The chosen site on the HTH La-type RNA-binding domain of mouse La-related protein 7 posed a problem of mixed chemistry. Arginines and lysines, which are costly to strip of water, lay among valines and leucines, which favor burial, and an antibody Fv had to accommodate both at close quarters. All structures and changes in binding described here were computed, not measured.

Target sequence: RSRVKQVLADIAKQVDFWFGDANLHKDKFLREQIEKSRDGYVDISLLVSFNKMKKLTTDGKLIARALKSSSVVELDLEGTRIRRKKPLGERPKDE

Starting Fv, numbered sequentially along each chain: VH: QVQLVQSGAEVKKPGASVKVSCKASGYTFTDYEINWVRQATGQGLEWMGWMFPDLDLTGYAQKFQGRVTMTRNTSISTAYMELSSLRSEDTAVYYCARLSDKGESPLSNPFDVWGQGTTVTVSS VL: QSVLTQPPSVSAAPGQKVTISCSGSSSKFESNSVYWYQQLPGTAPKLLIYSNNKRPSGIPDRFSGSKSGTSATLGITGLQTGDEADYYCGTNDVYILFGPVFGGGTKLTVL

Co-folded model of the target and the binder:
């Protein structure tokens, strides 16, 4: 079993979790980072600052490669920033 | 019989580049990482980087960033390591080695198969 | 970023036993497996011990390994002149795709 494939899968799982709906409703810091960007993008370098990511890799190119097939996030053209494929919308109203 | 066979010895002048090949046989080349390690005469082992052939991904030791390029040709099961801007301190035996899939964790596996080594001599 | 420390040399007579130590200073060393390589003069390294104490096929049982805490030990019994070699320990970082951390090597002389 390739350690590279394992690490890429673990990176994708972690980022998909962080940017998923359930986590973003509870993670004020990450939600604010997304909201202060005009186009919803977050630098991959921010992800490298998180302790759980440091345990996987500090190489932003590996993070970008792991996320090419993600169903939750997408890369920008340069491969240095990511955003949710599903836009972060307004807070749901009581309905 | 899993085997890694490397290209022959090289003599280079300072400032030149060298490219060492490592041909794999007896296993599925794309399933295993190839790592490169060098050893100067009378010195210990120095890891240079890893290359994962299936995805064409690499990771280089900081000391070699900017001077080393690791590539592969999957159709002939061959990995390559190229070191540029050579200097006398690069005189060493260069080994390719396969990262084992036998270990307690995929992240803690040893090198289970080594090439025979390629001597690179850099002299003026 | 562990440093693995090995004695630079050890010696013993044929038929004797020798041990070679390998110590690391980090908690990641404690959680990682240690492996050992034998490098006979003029040859490539060969995997001797993996997973702390397991031998690949073809390695005789007079070679043994153990690990406790931040220290690992290679044991060689029934020394033969053909065991004269350099021995390296190694381990990998669990969560970063780095290469191995090798010990500095131990030269075994069989007198």
């Amino acid at each position: 079993r390739s350690r590279v494939k394992q690490v890429l899968a673990d990176i994708a799982k972690q980022v998909d979790f962080w940017f998923g709906d359930a986590n973003l409703h509870k993670d004020k810091f990450l939600r604010e980072q997304i909201e202060k960007s005009r186009d919803g993008y977050v630098d991959i370098s921010l992800l490298v600052s998180f302790n759980k990511m440091k345990k996987l890799t500090t190489d932003g190119k590996l993070i970008a490669r792991a996320l090419k097939s993600s169903s939750v996030v997408e890369l920008d053209l340069e491969g240095t920033r990511i955003r949710r494929k599903k836009p972060l919308g307004e807070r749901p109203k009581d309905e | 019989q899993v085997q890694l066979v490397q290209s022959g010895a090289e003599v280079k002048k300072p400032g030149a580049s060298v490219k060492v090949s490592c041909k794999a046989s007896g296993y599925t080349f794309t399933d295993y990482e190839i790592n490169w390690v060098r050893q100067a005469t009378g010195q210990g082992l120095e890891w240079m980087g890893w290359m994962f052939p299936d995805l064409d991904l690499t990771g280089y030791a900081q000391k070699f960033q900017g001077r080393v390029t690791m590539t592969r040709n999957t159709s002939i099961s061959t990995a390559y390591m190229e070191l540029s801007s050579l200097r006398s301190e690069d005189t060493a035996v260069y080994y390719c080695a396969r990262l084992s899939d036998k270990g307690e964790s995929p992240l803690s596996n040893p090198f289970d198969v080594w090439g025979q080594g390629t001597t690179v001599t850099v002299s003026s | 970023q562990s440093v693995l420390t090995q004695p630079p040399s050890v010696s013993a007579a044929p038929g004797q036993k020798v041990t070679i130590s390998c110590s690391g200073s980090s908690s990641k060393f404690e959680s990682n497996s240690v492996y050992w390589y034998q490098q006979l003069p003029g040859t490539a390294p060969k995997l001797l011990i993996y997973s702390n104490n397991k031998r690949p096929s073809g390695i005789p049982d007079r070679f043994s390994g153990s690990k406790s805490g931040t220290s690992a030990t290679l044991g060689i019994t029934g020394l033969q002149t053909g065991d004269e070699a350099d021995y390296y320990c190694g381990t990998n970082d669990v969560y970063i795709l780095f290469g191995p951390v090798f010990g500095g090597g131990t030269k075994l002389t069989v007198l």

At the start, VH Glu33 and Asp54 formed salt bridges with target Arg3 and Lys5, respectively. VH Trp50, Phe52 and Leu57, together with VL Leu97, covered a surface that included target Val4, Val7 and Leu62. Each candidate carried one mutation and was compared with the incumbent, the best design up to that point.

The first candidate, VH W50D, had a strongly negative predicted effect. Trp50 had rested its indole against target Val4 and Leu62, and with aspartate there the Fv could not be placed reliably on the target. A small, charged group was probably a poor cover for two nonpolar side chains.

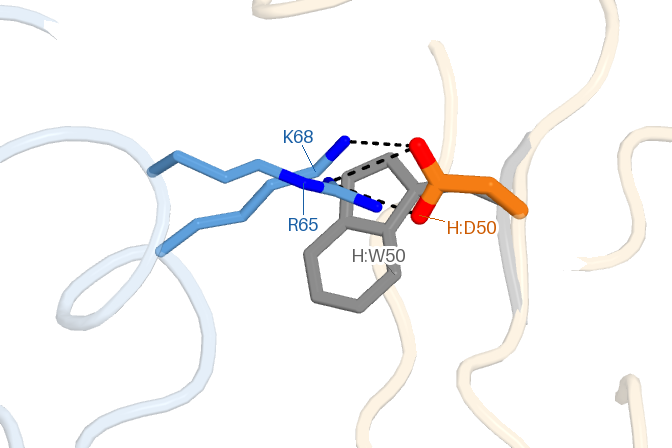
VH W50D is shown near target Arg65 and Lys68, with the old binder laid onto the new pose, the old side chain gray, the new one orange and target residues blue. Throughout, dashed lines are the polar contacts of just the one model drawn; only those that persist from model to model count as bonds in the text.

For VL Y95M, the predicted effect was slightly positive, and this candidate became the incumbent. In CDR-L3, Tyr95 had lain against target Lys55, whereas methionine only grazed Lys54 and Lys55. These lighter contacts did not explain the small gain.

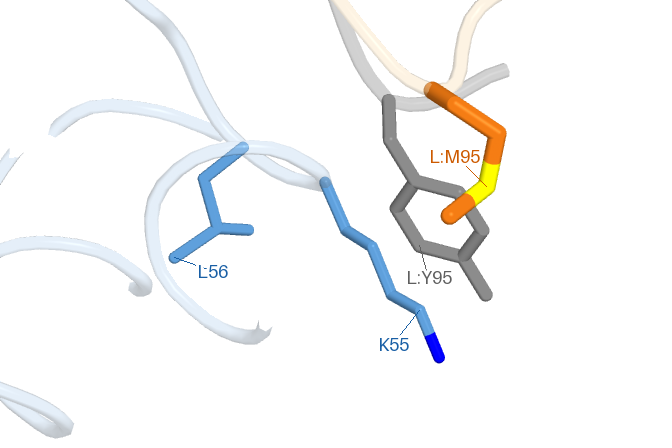
VL Y95M is shown beside target Lys55 and Leu56.

The neighboring mutation VL I96P had a positive predicted effect and was carried forward with Met95. Isoleucine had only brushed target Lys55 and Leu56, but proline settled against Val7. Its ring may have helped both by covering nonpolar surface and by restricting the loop's backbone. In this new incumbent, VL Met95 lay against target Lys55.

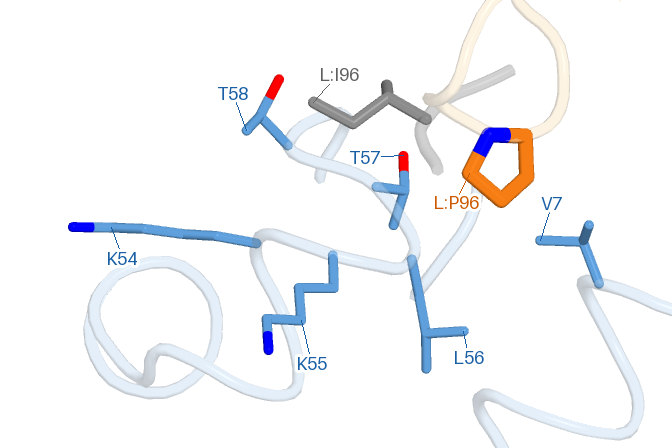
VL I96P is shown with target Val7 and the stretch from Lys54 to Thr58.

VH W50E was predicted to have a strongly negative effect. Replacing the ring that covered target Val4 and Leu62 again left no dependable binding orientation. Glutamate's extra methylene apparently did little to offset a carboxylate on this hydrophobic patch.

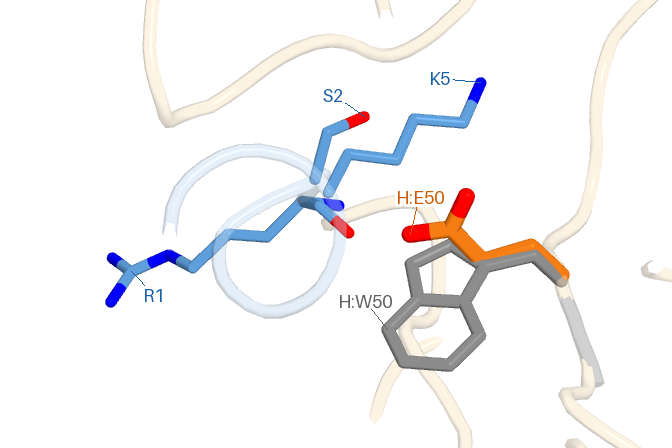
VH W50E is shown near target Arg1, Ser2 and Lys5, with the old binder overlaid on the new pose.

With VH P106V, the predicted effect was neutral, and the incumbent stayed. Valine met target Arg3 from CDR-H3 as proline had, suggesting that either compact nonpolar residue could serve. VH Trp50 lost contact with target Leu62, and VL Met95 with target Lys55, at no evident net cost.

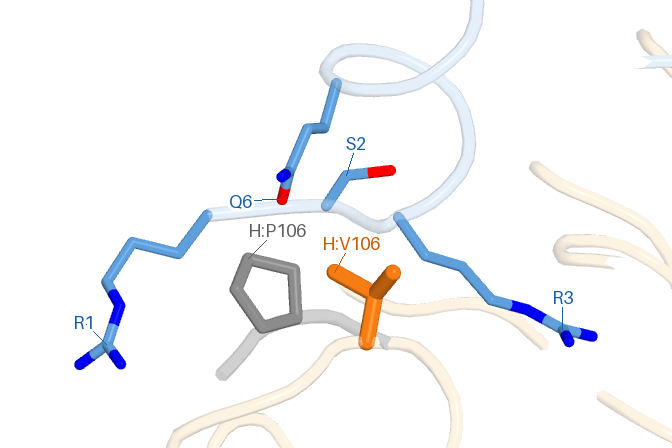
VH P106V is shown with target Arg1, Ser2, Arg3 and Gln6.

VL M95S gave a negative predicted effect. Where methionine had leaned on target Lys55, serine only skimmed Lys55 and Leu56, and VH Pro106 also parted from target Arg3. A short polar side chain may have offered too little surface to support this edge of the interface.

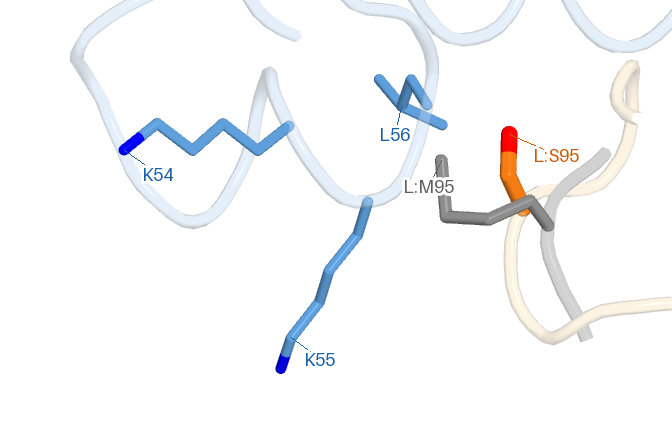
VL M95S is shown beside target Lys54, Lys55 and Leu56.

VH W50D was then repeated on the incumbent carrying VL Met95 and Pro96, and its predicted effect was again strongly negative. Without tryptophan over target Val4 and Leu62, the model of the complex became unreliable. The improved VL loop evidently could not compensate.

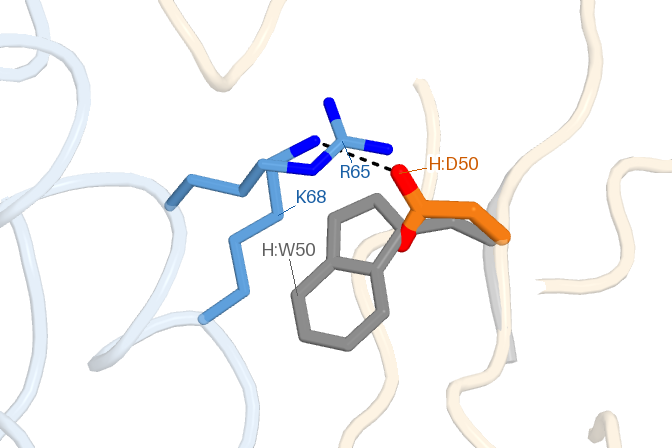
The repeated VH W50D is shown near target Arg65 and Lys68, with the old binder superimposed on the new pose.

VL L97Y had a large negative predicted effect. Leu97 had fitted among target Arg3, Val4 and Val7, while the tyrosine candidate found no convincing placement. That turn of helix probably left room for a branched aliphatic group but not for a longer, rigid ring tipped with a hydroxyl.

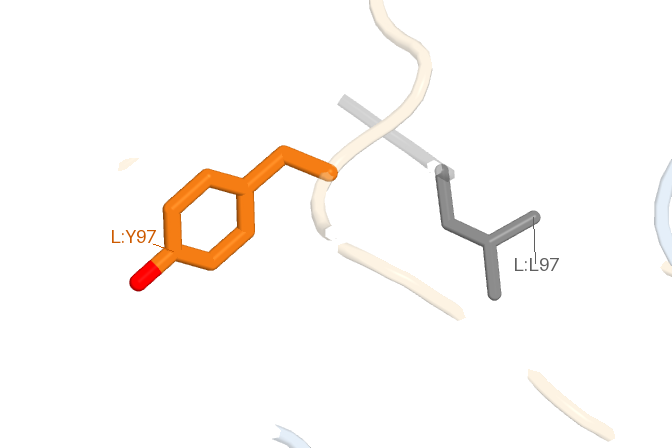
VL L97Y is shown with the old binder laid onto the new pose and no target residue near enough to draw.

The charge reversal VH D101K was neutral in its predicted effect and was not retained. Asp101 in CDR-H3 had made only glancing contact with target Arg1, and lysine found no lasting partner. Charge seemed to matter little at so peripheral a position.

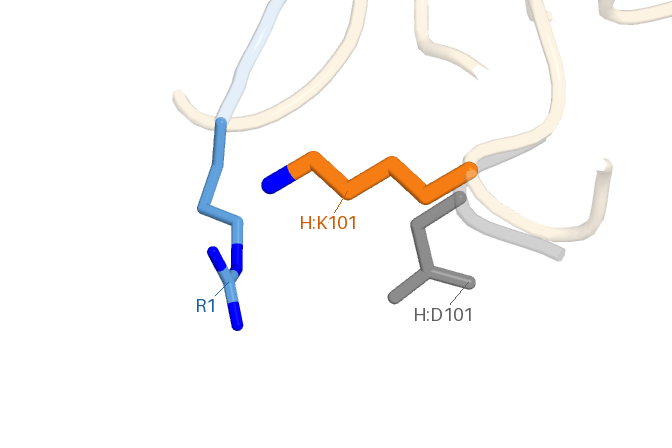
VH D101K is shown with target Arg1.

For VH Y32W in CDR-H1, the predicted effect was negligible, leaving the incumbent in place. Tyrosine had made no consistent contact, whereas tryptophan reached target Arg1, which also gained a salt bridge with VH Asp31. However, VH Glu33 lost target Val4, VL Pro96 lost target Val7, and VL Met95 shifted from target Lys55 to Thr57. The gains and losses may have cancelled.

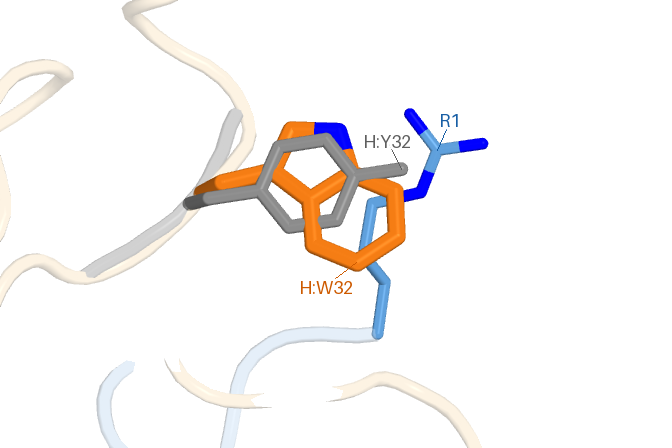
VH Y32W is shown beside target Arg1.

VH L55D produced a strongly negative predicted effect. This CDR-H2 leucine had lightly touched target Val4, Lys5, Leu8 and Arg65, and aspartate instead formed a salt bridge with Arg65. Among other shifts, VH Glu33 and VL Pro96 lost their target valines, although the neutral Y32W candidate had shared those losses. A likelier cause was the cost of dehydrating a carboxylate near target Val4 and Leu8, which an ion pair need not repay.

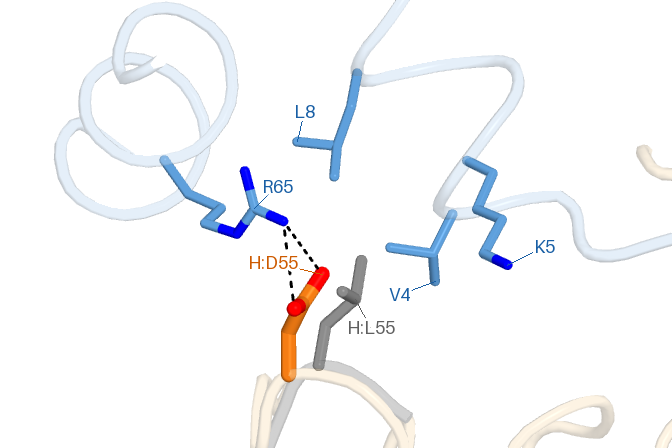
VH L55D is shown among target Val4, Lys5, Leu8 and Arg65.

In the same loop, VH L57D had a predicted effect that was sharply negative. Leu57 had lain across target Leu62 and Arg65, and aspartate left the complex without a well-defined arrangement. Despite the nearby positive charge, this position appeared to need hydrocarbon, which can contact both a leucine and the stem of an arginine.

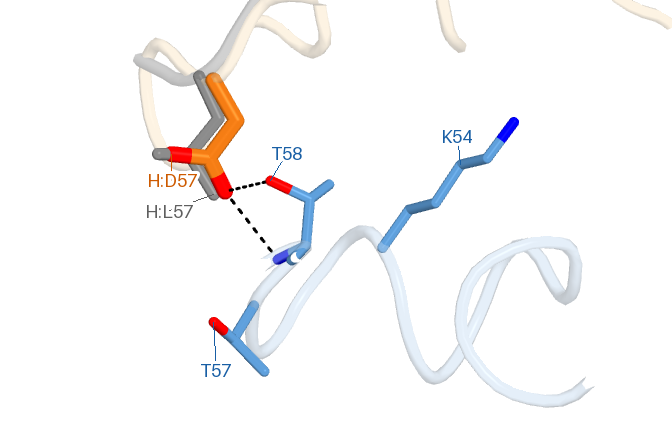
VH L57D is shown near target Lys54, Thr57 and Thr58, with the old binder overlaid on the new pose.

The predicted effect of VH E33F was strongly negative. Glu33 in CDR-H1 had paired with target Arg3 while also touching Val4, and no trustworthy pose emerged with phenylalanine. Loss of the salt bridge was a plausible cause, though crowding by the ring could have contributed.

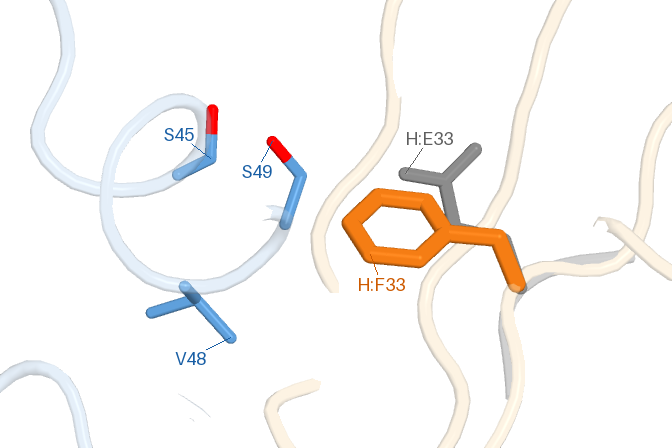
VH E33F is shown near target Ser45, Val48 and Ser49, with the old binder superimposed on the new pose.

VH F52E had a negative predicted effect. Glutamate kept phenylalanine's contacts with target Ser2, Val4 and Lys5, and VH Asp31 and Glu33 gained backbone hydrogen bonds to target Arg1. Yet Glu33 left target Val4, and both VH Trp50 and Leu57 left target Leu62. The aromatic ring may have helped seat CDR-H2 over the nonpolar patch.

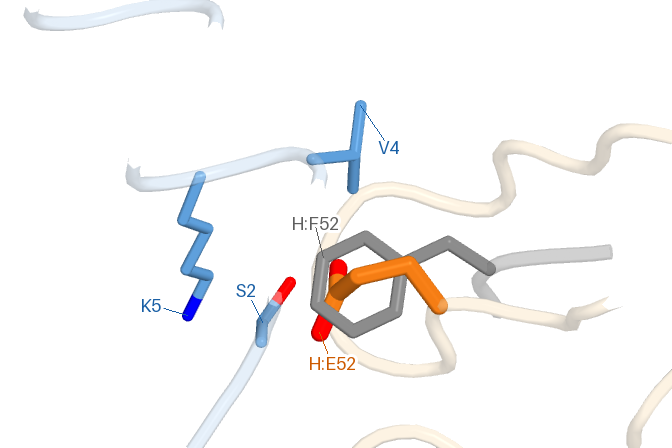
VH F52E is shown with target Ser2, Val4 and Lys5.

With VH N35M, the predicted effect was negative. Both side chains only just reached target Arg3. Elsewhere, VH Asp31 gained a salt bridge to target Arg1, VL Met95 reached target Thr57, and VL Pro96 lost target Val7. The same shifts had occurred in a neutral candidate, so the contacts left this decline unexplained.

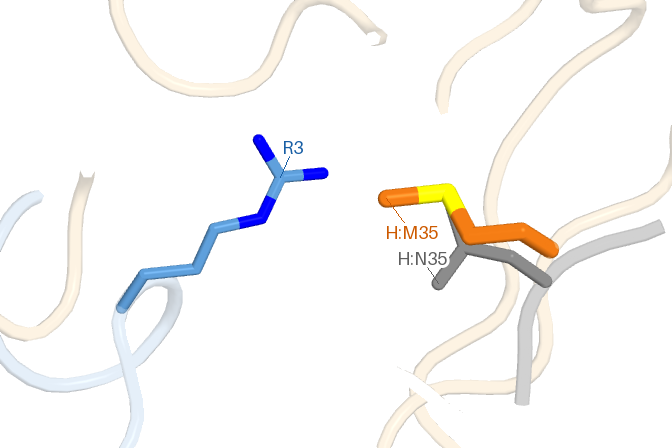
VH N35M is shown beside target Arg3.

VL M95L made no appreciable difference to predicted binding, and methionine was kept. Leucine exchanged the contact with target Lys55 for a faint one with Lys54, while VL Pro96 slipped off target Val7. Taken with tyrosine and serine, this suggested a preference for a medium-sized nonpolar residue more than for any particular contact.

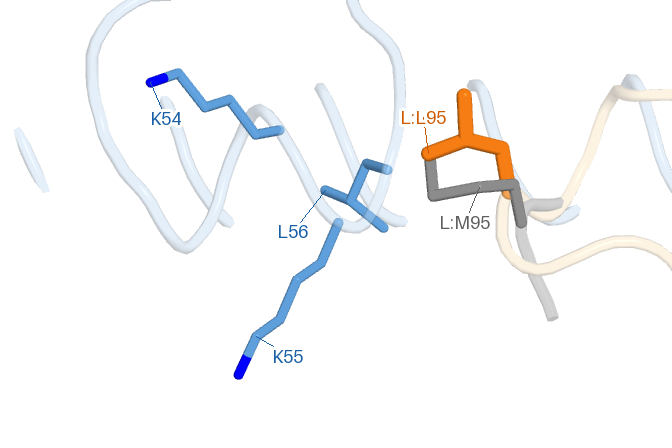
VL M95L is shown with target Lys54, Lys55 and Leu56.

VL F98W brought a large negative predicted effect. Phe98 had hydrogen-bonded to target Arg3 through its own backbone. Tryptophan kept that bond, added another to the backbone of target Leu56, and pressed against Arg3, Val4, Val7 and Leu62. Meanwhile, VL Pro96 moved from target Val7 to Thr57 and Thr58, VL Met95 lost target Lys55, and VH Leu57 lost target Leu62. The larger ring probably won its contacts by displacing well-fitted neighbors.

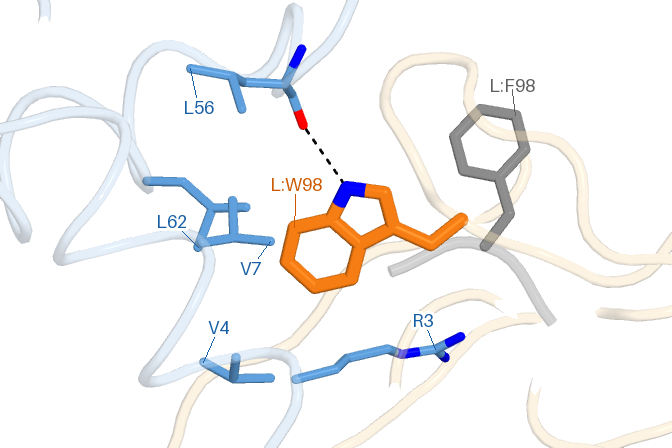
VL F98W is shown among target Arg3, Val4, Val7, Leu56 and Leu62.

VH D101E had an essentially neutral predicted effect and was set aside. The longer acid brushed target Ser2 as well as Arg1, and VL Met95 picked up target Thr57. As with lysine, VH position 101 seemed too loosely engaged to matter.

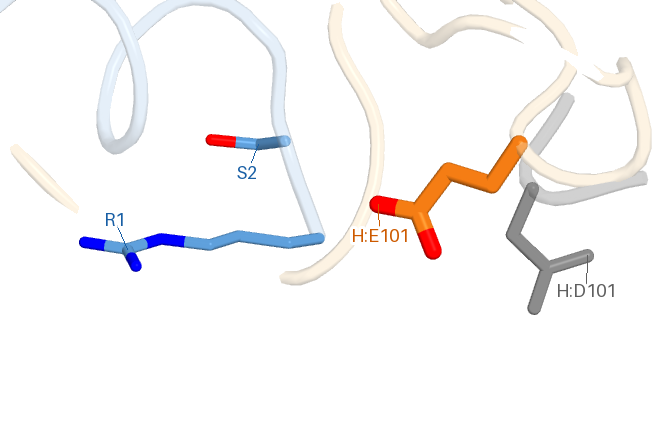
VH D101E is shown beside target Arg1 and Ser2.

For VH L107Y, the predicted effect was slightly positive, making this candidate the incumbent. Leu107 in CDR-H3 had contacted only target Arg3, whereas tyrosine extended along the helix to Gln6 and Val7 as well. The ring presumably helped by covering more surface while preserving the existing contact.

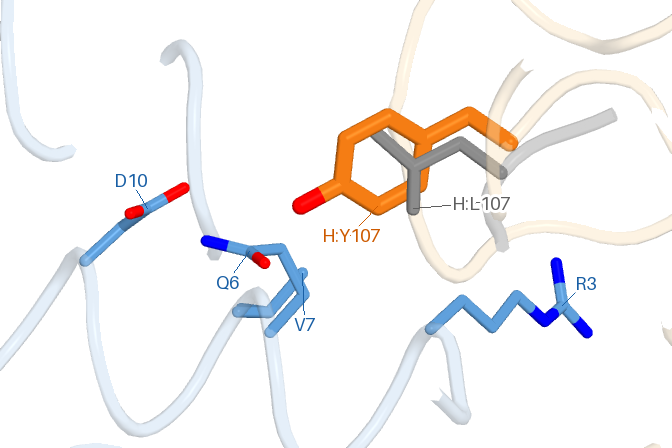
VH L107Y is shown with target Arg3, Gln6, Val7 and Asp10.

The best design of the series therefore combined VL Y95M, VL I96P and VH L107Y. Its predicted binding was far better than that of the start, and its interface was modelled with confidence. In that model, VL Met95 lay against target Lys54 and Thr57, while VL Pro96 touched target Val7 and Leu56 and hydrogen-bonded through its backbone to Arg3.

Final Fv: VH: QVQLVQSGAEVKKPGASVKVSCKASGYTFTDYEINWVRQATGQGLEWMGWMFPDLDLTGYAQKFQGRVTMTRNTSISTAYMELSSLRSEDTAVYYCARLSDKGESPYSNPFDVWGQGTTVTVSS VL: QSVLTQPPSVSAAPGQKVTISCSGSSSKFESNSVYWYQQLPGTAPKLLIYSNNKRPSGIPDRFSGSKSGTSATLGITGLQTGDEADYYCGTNDVMPLFGPVFGGGTKLTVL

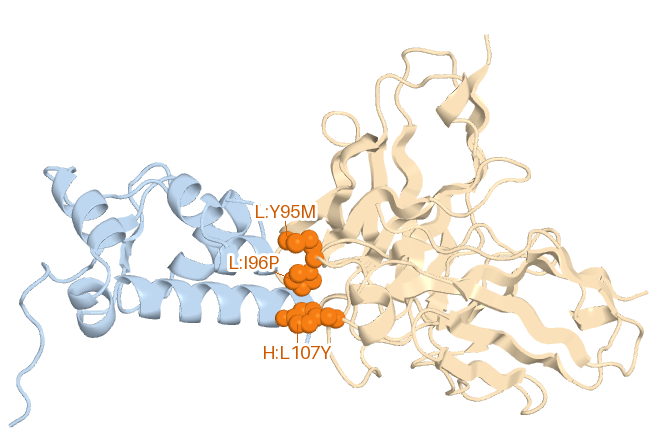
The whole final complex is shown with the target pale blue, the binder pale orange and the side chains that differ from the start as orange spheres.

The predictions favored a binder that surrounded target Arg3 and covered the nonpolar surface of Val4, Val7 and Leu62. Around the arginine, this meant an acid at VH 33, a compact nonpolar residue at VH 106, a slight preference for tyrosine at VH 107, and backbone hydrogen bonds from CDR-L3. VH Leu99 also touched target Arg3 and VH Asp54 paired with target Lys5, but neither was varied. The nonpolar surface was best served by aromatics at VH 50 and 52, leucines at VH 55, VH 57 and VL 97, and proline at VL 96, with methionine or leucine at VL 95 on the rim.

The predictions disfavored larger rings at VL 97 and 98, phenylalanine at VH 33, methionine at VH 35 and serine at VL 95. Most consistently, they disfavored acids in place of the hydrophobic residues of CDR-H2, even on this basic target and even when a new salt bridge formed.